# Designing a minibinder against a Pseudomonas yamanorum NinX family protein

The target is a phage protein of the NinX family, from Pseudomonas yamanorum.

Target sequence: MGRRLMGKVAVKELNGWKLDYAVAHYIYKRPCTFYPAYGTFLQPFTMKTRDGDVEFSPTSKWSDAGSLITMEGVNLLKVDMGWKAYVDGHDAHTDPFPLPAVMRAVLSANGHVECEIPYMD

Starting minibinder sequence: SREENERKIRELRVILEQLRKKLAELKRKLAAAKKAGDPIAAQENETMVHQTKQDMAEARAKIRELQA

Backbone model:
């Protein structure tokens, strides 16, 4: 079993499970459980909910992301190199795919410029 | 230390093997979604394929750094 170390990652550089974790932790403020290997999960963590521990992938699953788009008021635009997302008055983010851009925009709208992310060690 | 780096490399190689298996599964799911005409599932699986490839590249880069 590896030890968990925390490291700072700029919101604009967050991707994949690190971005999913940042949303679970910094937006939903929910405990997350980390696993030393991926095993049968798509990512190395689960999010604790009232219904138990669940996989949470708002950067790749619309069902995990849709409520945040509505509640945060996210603008989402098709652009030449993919997708651009922002909340009015806050930094825009781009990605080849729409949901990573949306989640970075949500973090920015909530005042985050960088996030502490546990490392798998 | 040298031994700690070698341990981290072994752990990263285990992670890489699991990511390789996951990537193969995601590519199969992407092909199935396209064949089924399910554009939402296809987009979701394409996103996951992209993310998994990035995770693999990061792990490979870390191994190279530890070997230097």
């Amino acid at each position: 079993m590896g030890r968990r170390l925390m490291g700072k990652v700029a919101v604009k550089e967050l991707n994949g499970w690190k971005l999913d974790y940042a949303v679970a932790h910094y937006i939903y403020k929910r405990p997350c459980t980390f696993y030393p290997a991926y095993g049968t999960f798509l990512q190395p963590f689960t999010m604790k909910t009232r219904d138990g521990d669940v996989e949470f992938s708002p950067t790749s699953k619309w069902s995990d992301a849709g409520s945040l788009i509505t509640m945060e008021g996210v603008n989402l635009l098709k652009v030449d190199m993919g997708w651009k997302a922002y909340v009015d008055g806050h930094d825009a983010h781009t990605d080849p795919f729409p949901l990573p851009a949306v989640m970075r925009a949500v973090l920015s709208a909530n005042g985050h410029v960088e996030c502490e992310i546990p490392y798998m060690d | 230390s040298r031994e700690e780096n070698e341990r981290k490399i072994r752990e990263l190689r285990v992670i890489l093997e699991q990511l390789r298996k996951k990537l193969a599964e995601l590519k199969r799911k992407l092909a199935a979604a396209k064949k089924a005409g399910d554009p939402i599932a296809a987009q979701e699986n394409e996103t996951m394929v992209h993310q998994t490839k990035q995770d693999m590249a990061e792990a490979r880069a870390k191994i190279r750094e530890l070997q230097a």

All structures and binding effects described here are predicted by computation, not measured in a laboratory.

1. With Q43Y and D55E in the binder's second helix, the design ranks lower than the start. Q43 hydrogen-bonds to target W62 and rests against P98. Tyrosine lies against W62, F97 and P98 but gives up the bond, while E55 only brushes the target. Binder L19 also loses contact with target Y38, and binder E44 its packing against W62. The added aromatic surface may not repay these losses, though neither substitution is tested alone.

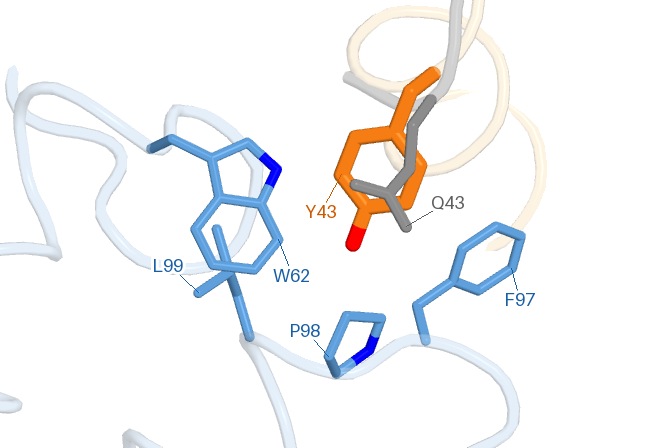
Q43Y beside target W62, F97, P98 and L99, with the old side chain in gray, the new one in orange and target residues in blue. Dashes in these pictures mark polar contacts in a single prediction; the description keeps to bonds found in a majority of the models.

2. E46Q, also in the second helix, ranks lower. Glutamine is a neutral counterpart of glutamate and sits against target F97 just as glutamate does. Farther away, binder L19 loses contact with target Y38, but the local contacts do not explain the drop.

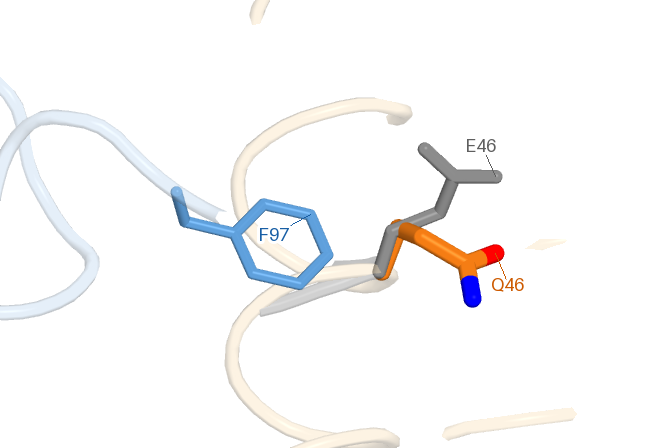
E46Q next to target F97.

3. Pairing P39V with M48E in the second helix gives a lower-ranking design. Binder position 39 has no lasting target contact with either side chain. M48 lies against target L42 and S60, whereas glutamate keeps S60, leaves L42 and forms a salt bridge with target K61. Binder Q43 loses its hydrogen bond to target W62. The new charge pair seems insufficient to offset the losses, although replacing the proline could also matter.

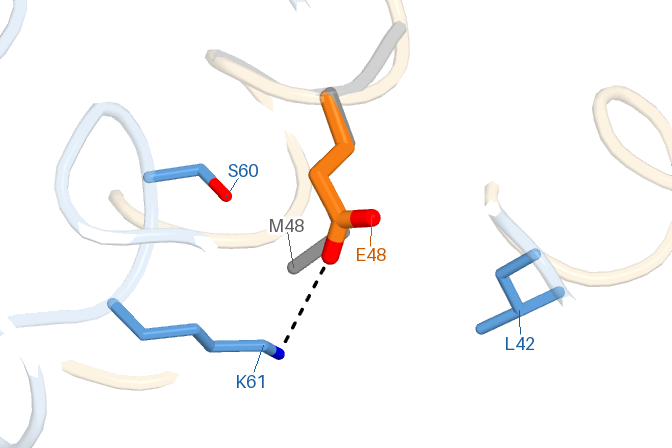
M48E with target L42, S60 and K61.

4. The design carrying E44S and E58D ranks far lower, and the prediction cannot place it reliably on the target. In the start, binder E44 lies along target S60, K61 and W62 and hydrogen-bonds to the W62 backbone. Binder E58, farther along the second helix, forms a salt bridge with target K18. Both replacements are shorter, so they may fail to reach these partners.

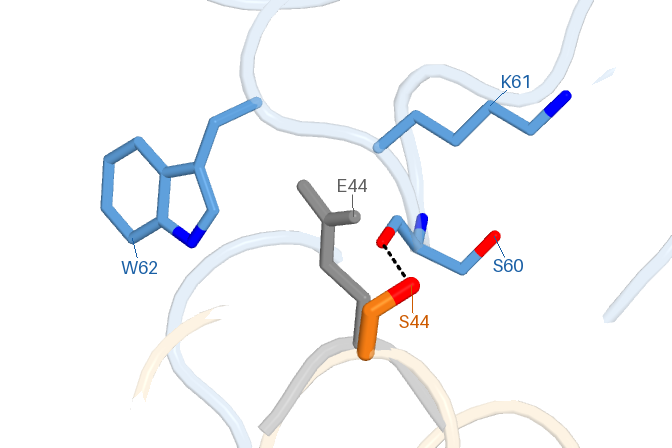
E44S with target S60, K61 and W62.

5. Introducing T47W and H50W sends the design far lower in rank, with no dependable bound structure. Binder T47 fits against target S60 and F97, and H50 meets F97 from the next helical turn. Tryptophan can stack with phenylalanine, but this much bulk so close together probably crowds the interface.

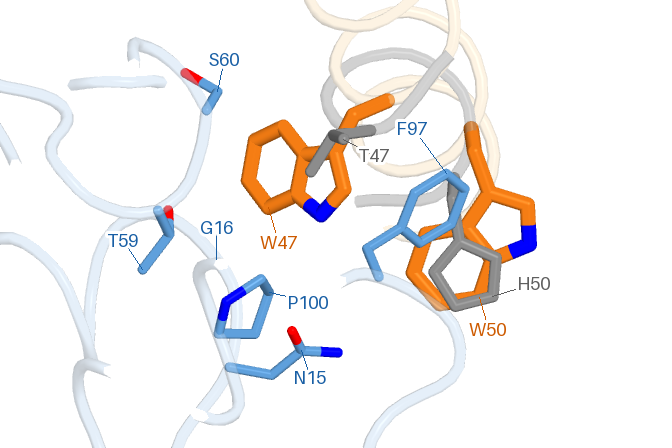
T47W and H50W near target T59, S60, F97 and P100.

6. L12Y with M48R ranks higher and becomes the best design so far. In the binder's first helix, L12 has no persistent target contact, while tyrosine just reaches target M120. At position 48, arginine gives up methionine's contact with target L42 but stays against S60 and hydrogen-bonds to it. Binder K8 also gains a salt bridge with target D121. A long hydrogen-bond donor plausibly suits S60, and the first helix now engages the target's C-terminus, so either substitution could be responsible. Both are carried forward.

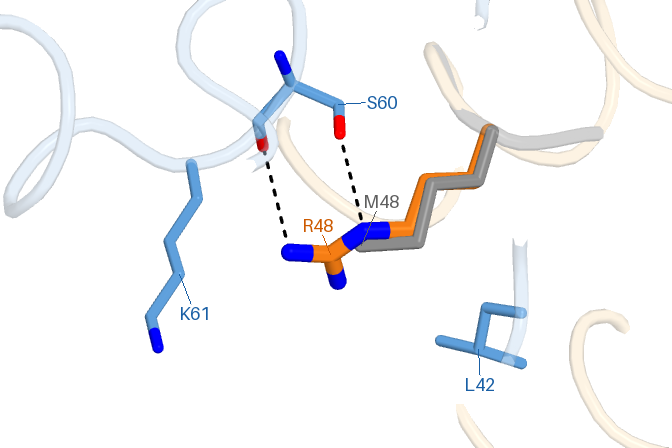
M48R beside target L42, S60 and K61.

7. Adding E46R ranks lower than design 6. Binder E46 only grazes target F97 in that design, and arginine does the same. The contacts offer no explanation, though the result echoes E46Q in removing a negative charge.

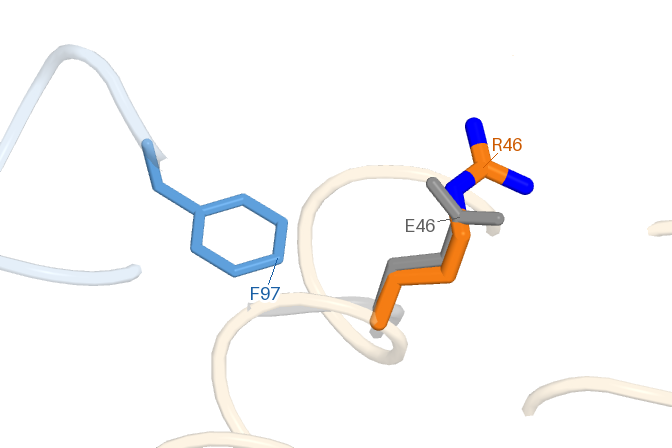
E46R next to target F97.

8. Together, K8E, L19Q, R48H and E58K rank far lower, leaving the binding position uncertain. The charge reversals affect the salt bridges from binder K8 to target D121 and from binder E58 to target K18, and would set like charges face to face. L19Q makes a hydrophobic neighbor of target Y38 polar, and R48H shortens the side chain that bonds to target S60. Any of these could contribute.

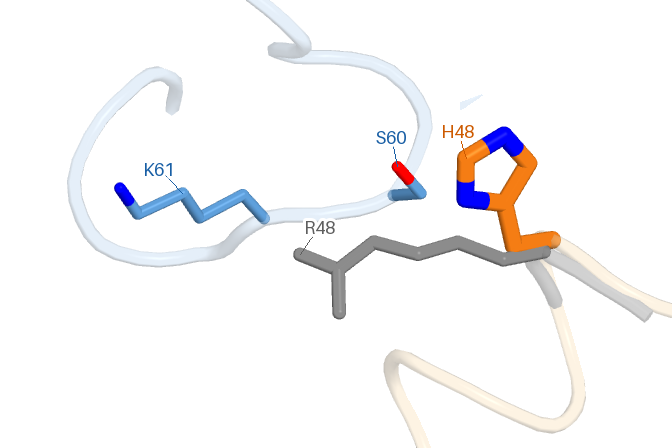
R48H with target S60 and K61.

9. K22E combined with E46Q ranks far lower than the best design so far. Binder K22, in the first helix, lies against target L42 and hydrogen-bonds to its backbone. Glutamate keeps the packing but loses the bond, as expected of a side chain that cannot donate to a backbone carbonyl. Binder Q46 rests on target F97, and binder L19 again parts from target Y38. Since E46Q alone gives a smaller drop in design 2, on a different background, losing the lysine probably adds to the cost.

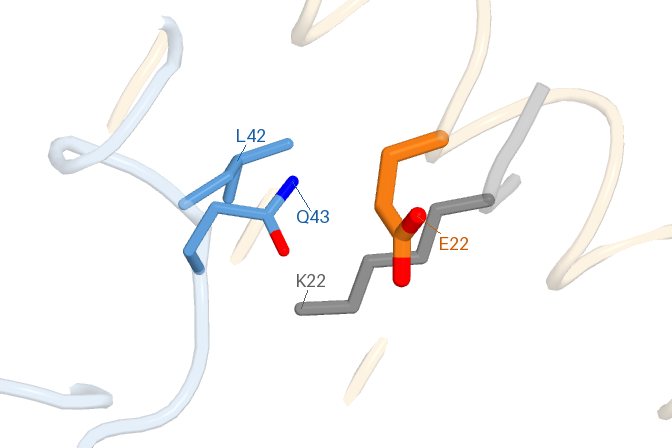
K22E beside target L42 and Q43.

10. The first-helix pair Q18E and L19F ranks lower. Binder Q18 touches target A37 and hydrogen-bonds to the Y38 backbone, while binder L19 lies against Y38. Neither replacement holds a steady contact. Glutamate lacks glutamine's donor group, and the rigid phenylalanine ring may fit this loop less well than leucine.

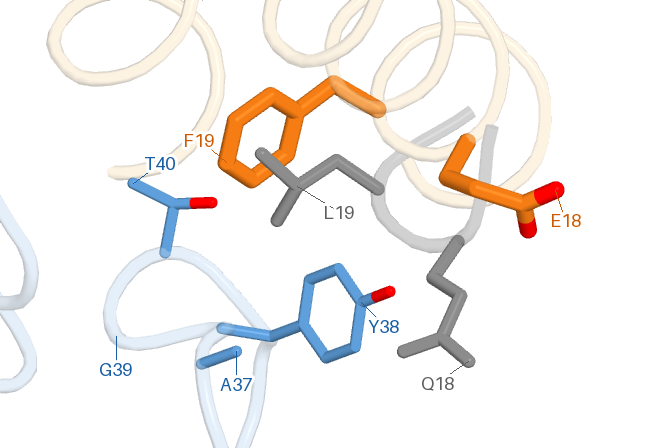
Q18E and L19F along target A37, Y38, G39 and T40.

11. With E4L and E44D, the design ranks far lower and has no reliably predicted complex. Binder E4 sits near the like-charged target D121, so leucine might be expected to relieve a repulsion. Aspartate at 44 keeps the charge but has less reach toward the backbone of target W62. Design 4 also shortens E44 and fares similarly, which suggests that length matters here, although neither design isolates the position.

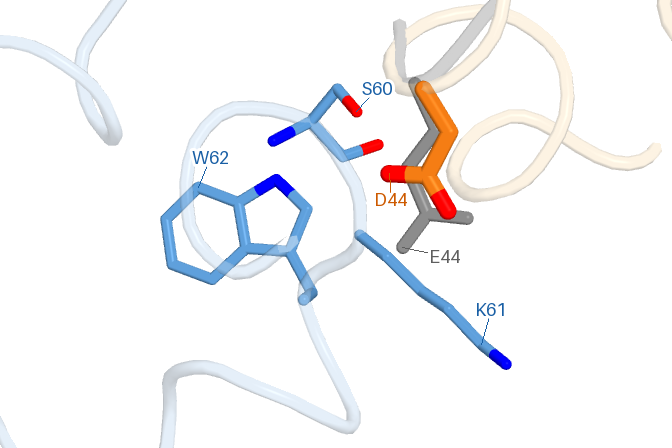
E44D with target S60, K61 and W62.

12. A design with K22F, I40N, H50V and Q54T ranks far lower, and its placement on the target is unresolved. Phenylalanine cannot make binder K22's hydrogen bond to the target L42 backbone, and threonine may be too short for binder Q54's bond to target N15. The other substitutions alter binder I40's faint contact with target W62 and binder H50's packing against target F97. Losing polar anchors on both helices is a plausible cause.

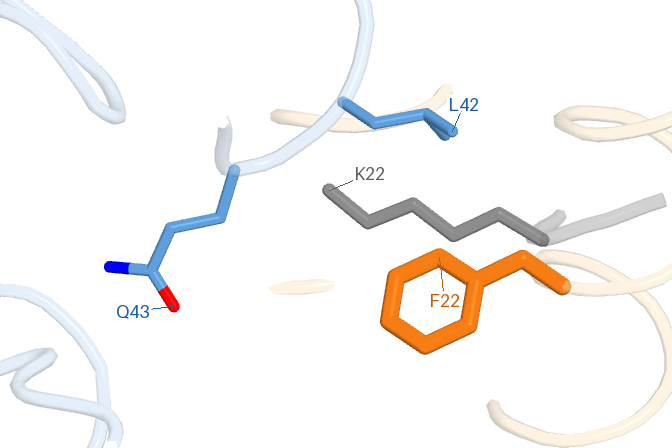
K22F beside target L42 and Q43.

13. E46M ranks lower. Methionine might seem a good partner for the ring of target F97, yet it skims it as lightly as glutamate does. Polar, positive and hydrophobic replacements have now each ranked below binder E46. Its negative charge may help in a way the contacts do not show.

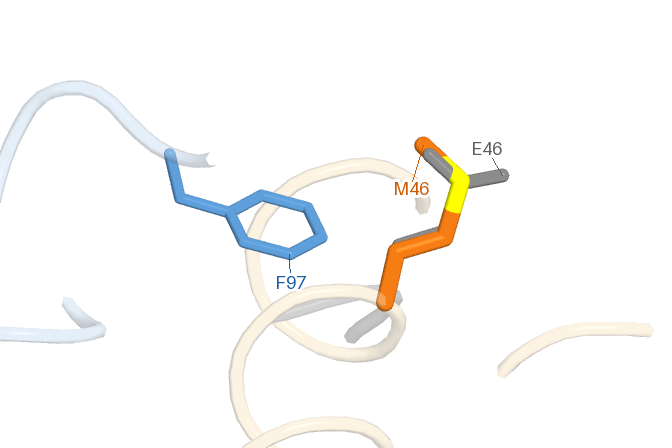
E46M next to target F97.

14. The combination of I15V and Q51D ranks lower. Binder position 15, in the first helix, has only marginal contact with target Y38 before and after. In the second helix, Q51 lies against target G16 and hydrogen-bonds to T59. Aspartate stays by G16 but bonds to target N15 instead. Placing a charge against this loop may be costly, though the valine's share is unknown.

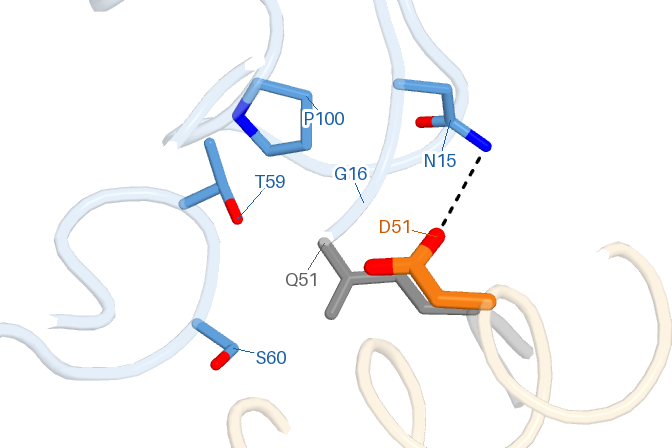
Q51D among target N15, G16, T59 and S60.

15. Q51N on its own ranks higher and joins L12Y and M48R in the best design so far. Like aspartate, asparagine stays against target G16 and trades the hydrogen bond with T59 for one with N15. Binder K22 also gains a bond to the backbone of target F41. Because the N15 bond appears in design 14 too, it is unlikely to be the whole explanation. A short, neutral amide may simply fit this spot better.

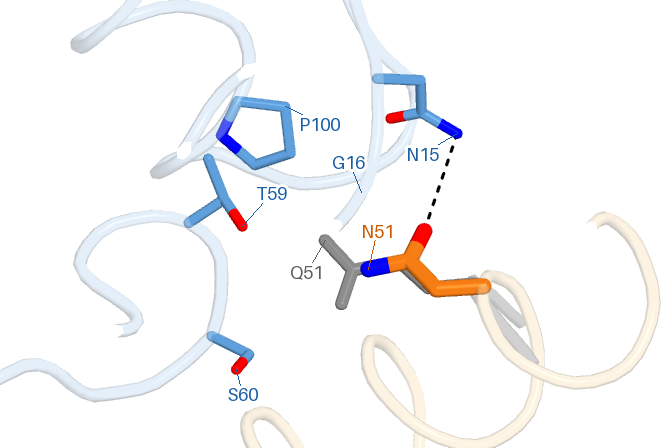
Q51N among target N15, G16, T59 and S60.

16. Y12D, Q18M, T47Q and E58D together rank far lower than design 15. There, binder Y12 rests against target M120 and hydrogen-bonds to its backbone, and aspartate retains neither contact. Binder M18 lies against target Y38 without glutamine's backbone bond, and binder D58 is left with a weak touch on target K18 in place of the salt bridge. Binder I15 loses target Y38 and M120, and binder N51 loses its bond to target N15. There is added packing, from binder Q47 to target P100 and binder Q43 to target W62, but apparently too little to compensate.

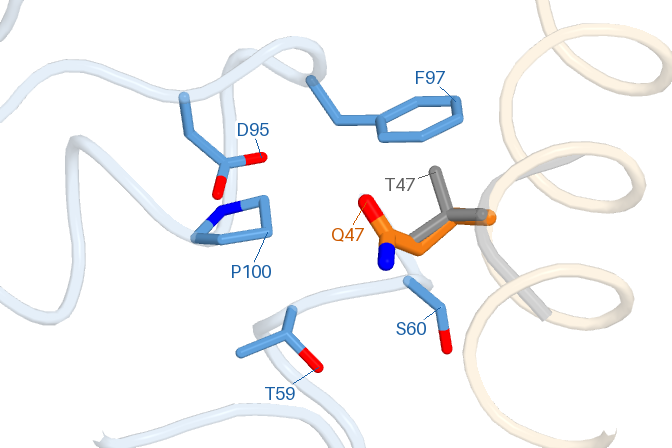
T47Q near target T59, S60, F97 and P100.

17. K22Y with Q43K ranks far lower, without a trustworthy bound arrangement. In design 15, binder K22 lies against target Y38 and hydrogen-bonds to the backbones of G39 and F41, a role tyrosine is poorly shaped to fill. Lysine at binder position 43 may likewise fail to reproduce glutamine's bond to target W62. Every design that replaces K22 ranks far lower, though always with other substitutions present.

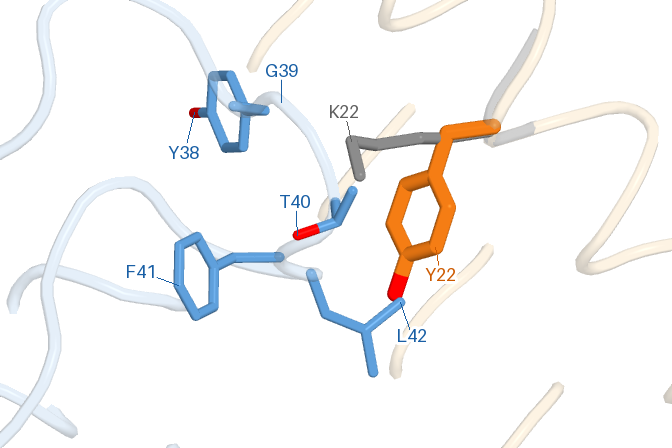
K22Y, with the variant overlaid on the earlier design's pose, beside target Y38, G39, F41 and L42.

18. With Y12K, I15V, T47V and H50N, the design ranks higher than design 15, and all four are kept. Binder K12 preserves the hydrogen bond to the target M120 backbone without tyrosine's packing. Binder V15 keeps target Y38 and exchanges M120 for A37. Binder V47, similar to threonine in shape but nonpolar, still fits against target S60 and F97, while binder N50 largely withdraws from F97. Binder L26 gains contact with target L42, but binder Q18 and N51 lose their bonds to target Y38 and N15, respectively. Better hydrophobic fit may outweigh those losses, though no single substitution can be credited.

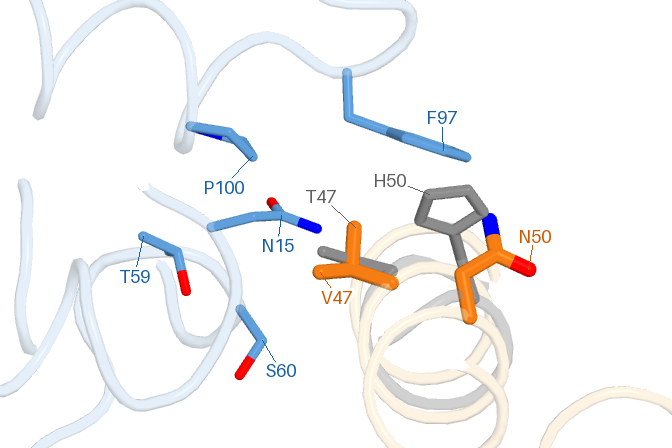
T47V and H50N near target T59, S60, F97 and P100.

Design 18 is the best overall and ranks far higher than the start, with a confidently predicted interface. It carries L12K, I15V, T47V, M48R, H50N and Q51N.

Final sequence: SREENERKIREKRVVLEQLRKKLAELKRKLAAAKKAGDPIAAQENEVRVNNTKQDMAEARAKIRELQA

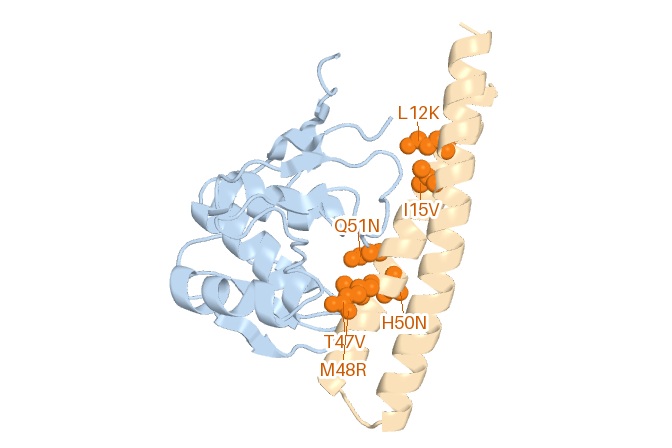
The final complex, with the target in pale blue, the binder in pale orange and the side chains that differ from the start as orange spheres.

On the binder's first helix, the predictions favor aliphatic side chains at 15, 19 and 26 against target A37, Y38 and L42, with glutamine at 18 beside A37. Lysine suits position 22, where it bonds to the backbone of that target loop. At the target's C-terminus, they favor a lysine at binder position 8 for D121 and a hydrogen-bond donor at 12 for the M120 backbone.

On the second helix, they favor Q43 and a full-length E44 against target W62, a compact residue at 47 between target S60 and F97, and R48 bonding to target S60. Glutamate is preferred at 46, for reasons the contacts leave unclear. A short, neutral amide suits position 51 beside target G16, while binder Q54, D55 and E58 supply polar partners for target N15, Y38 and K18, respectively.

The predictions disfavor replacing binder K22 or E46, shortening E44 or E58, reversing the salt-bridge charges, and placing tryptophans at both 47 and 50. Apart from the results for E46 and Q51N, these preferences rest on modelled contacts and combined substitutions, so they are less certain for any one position.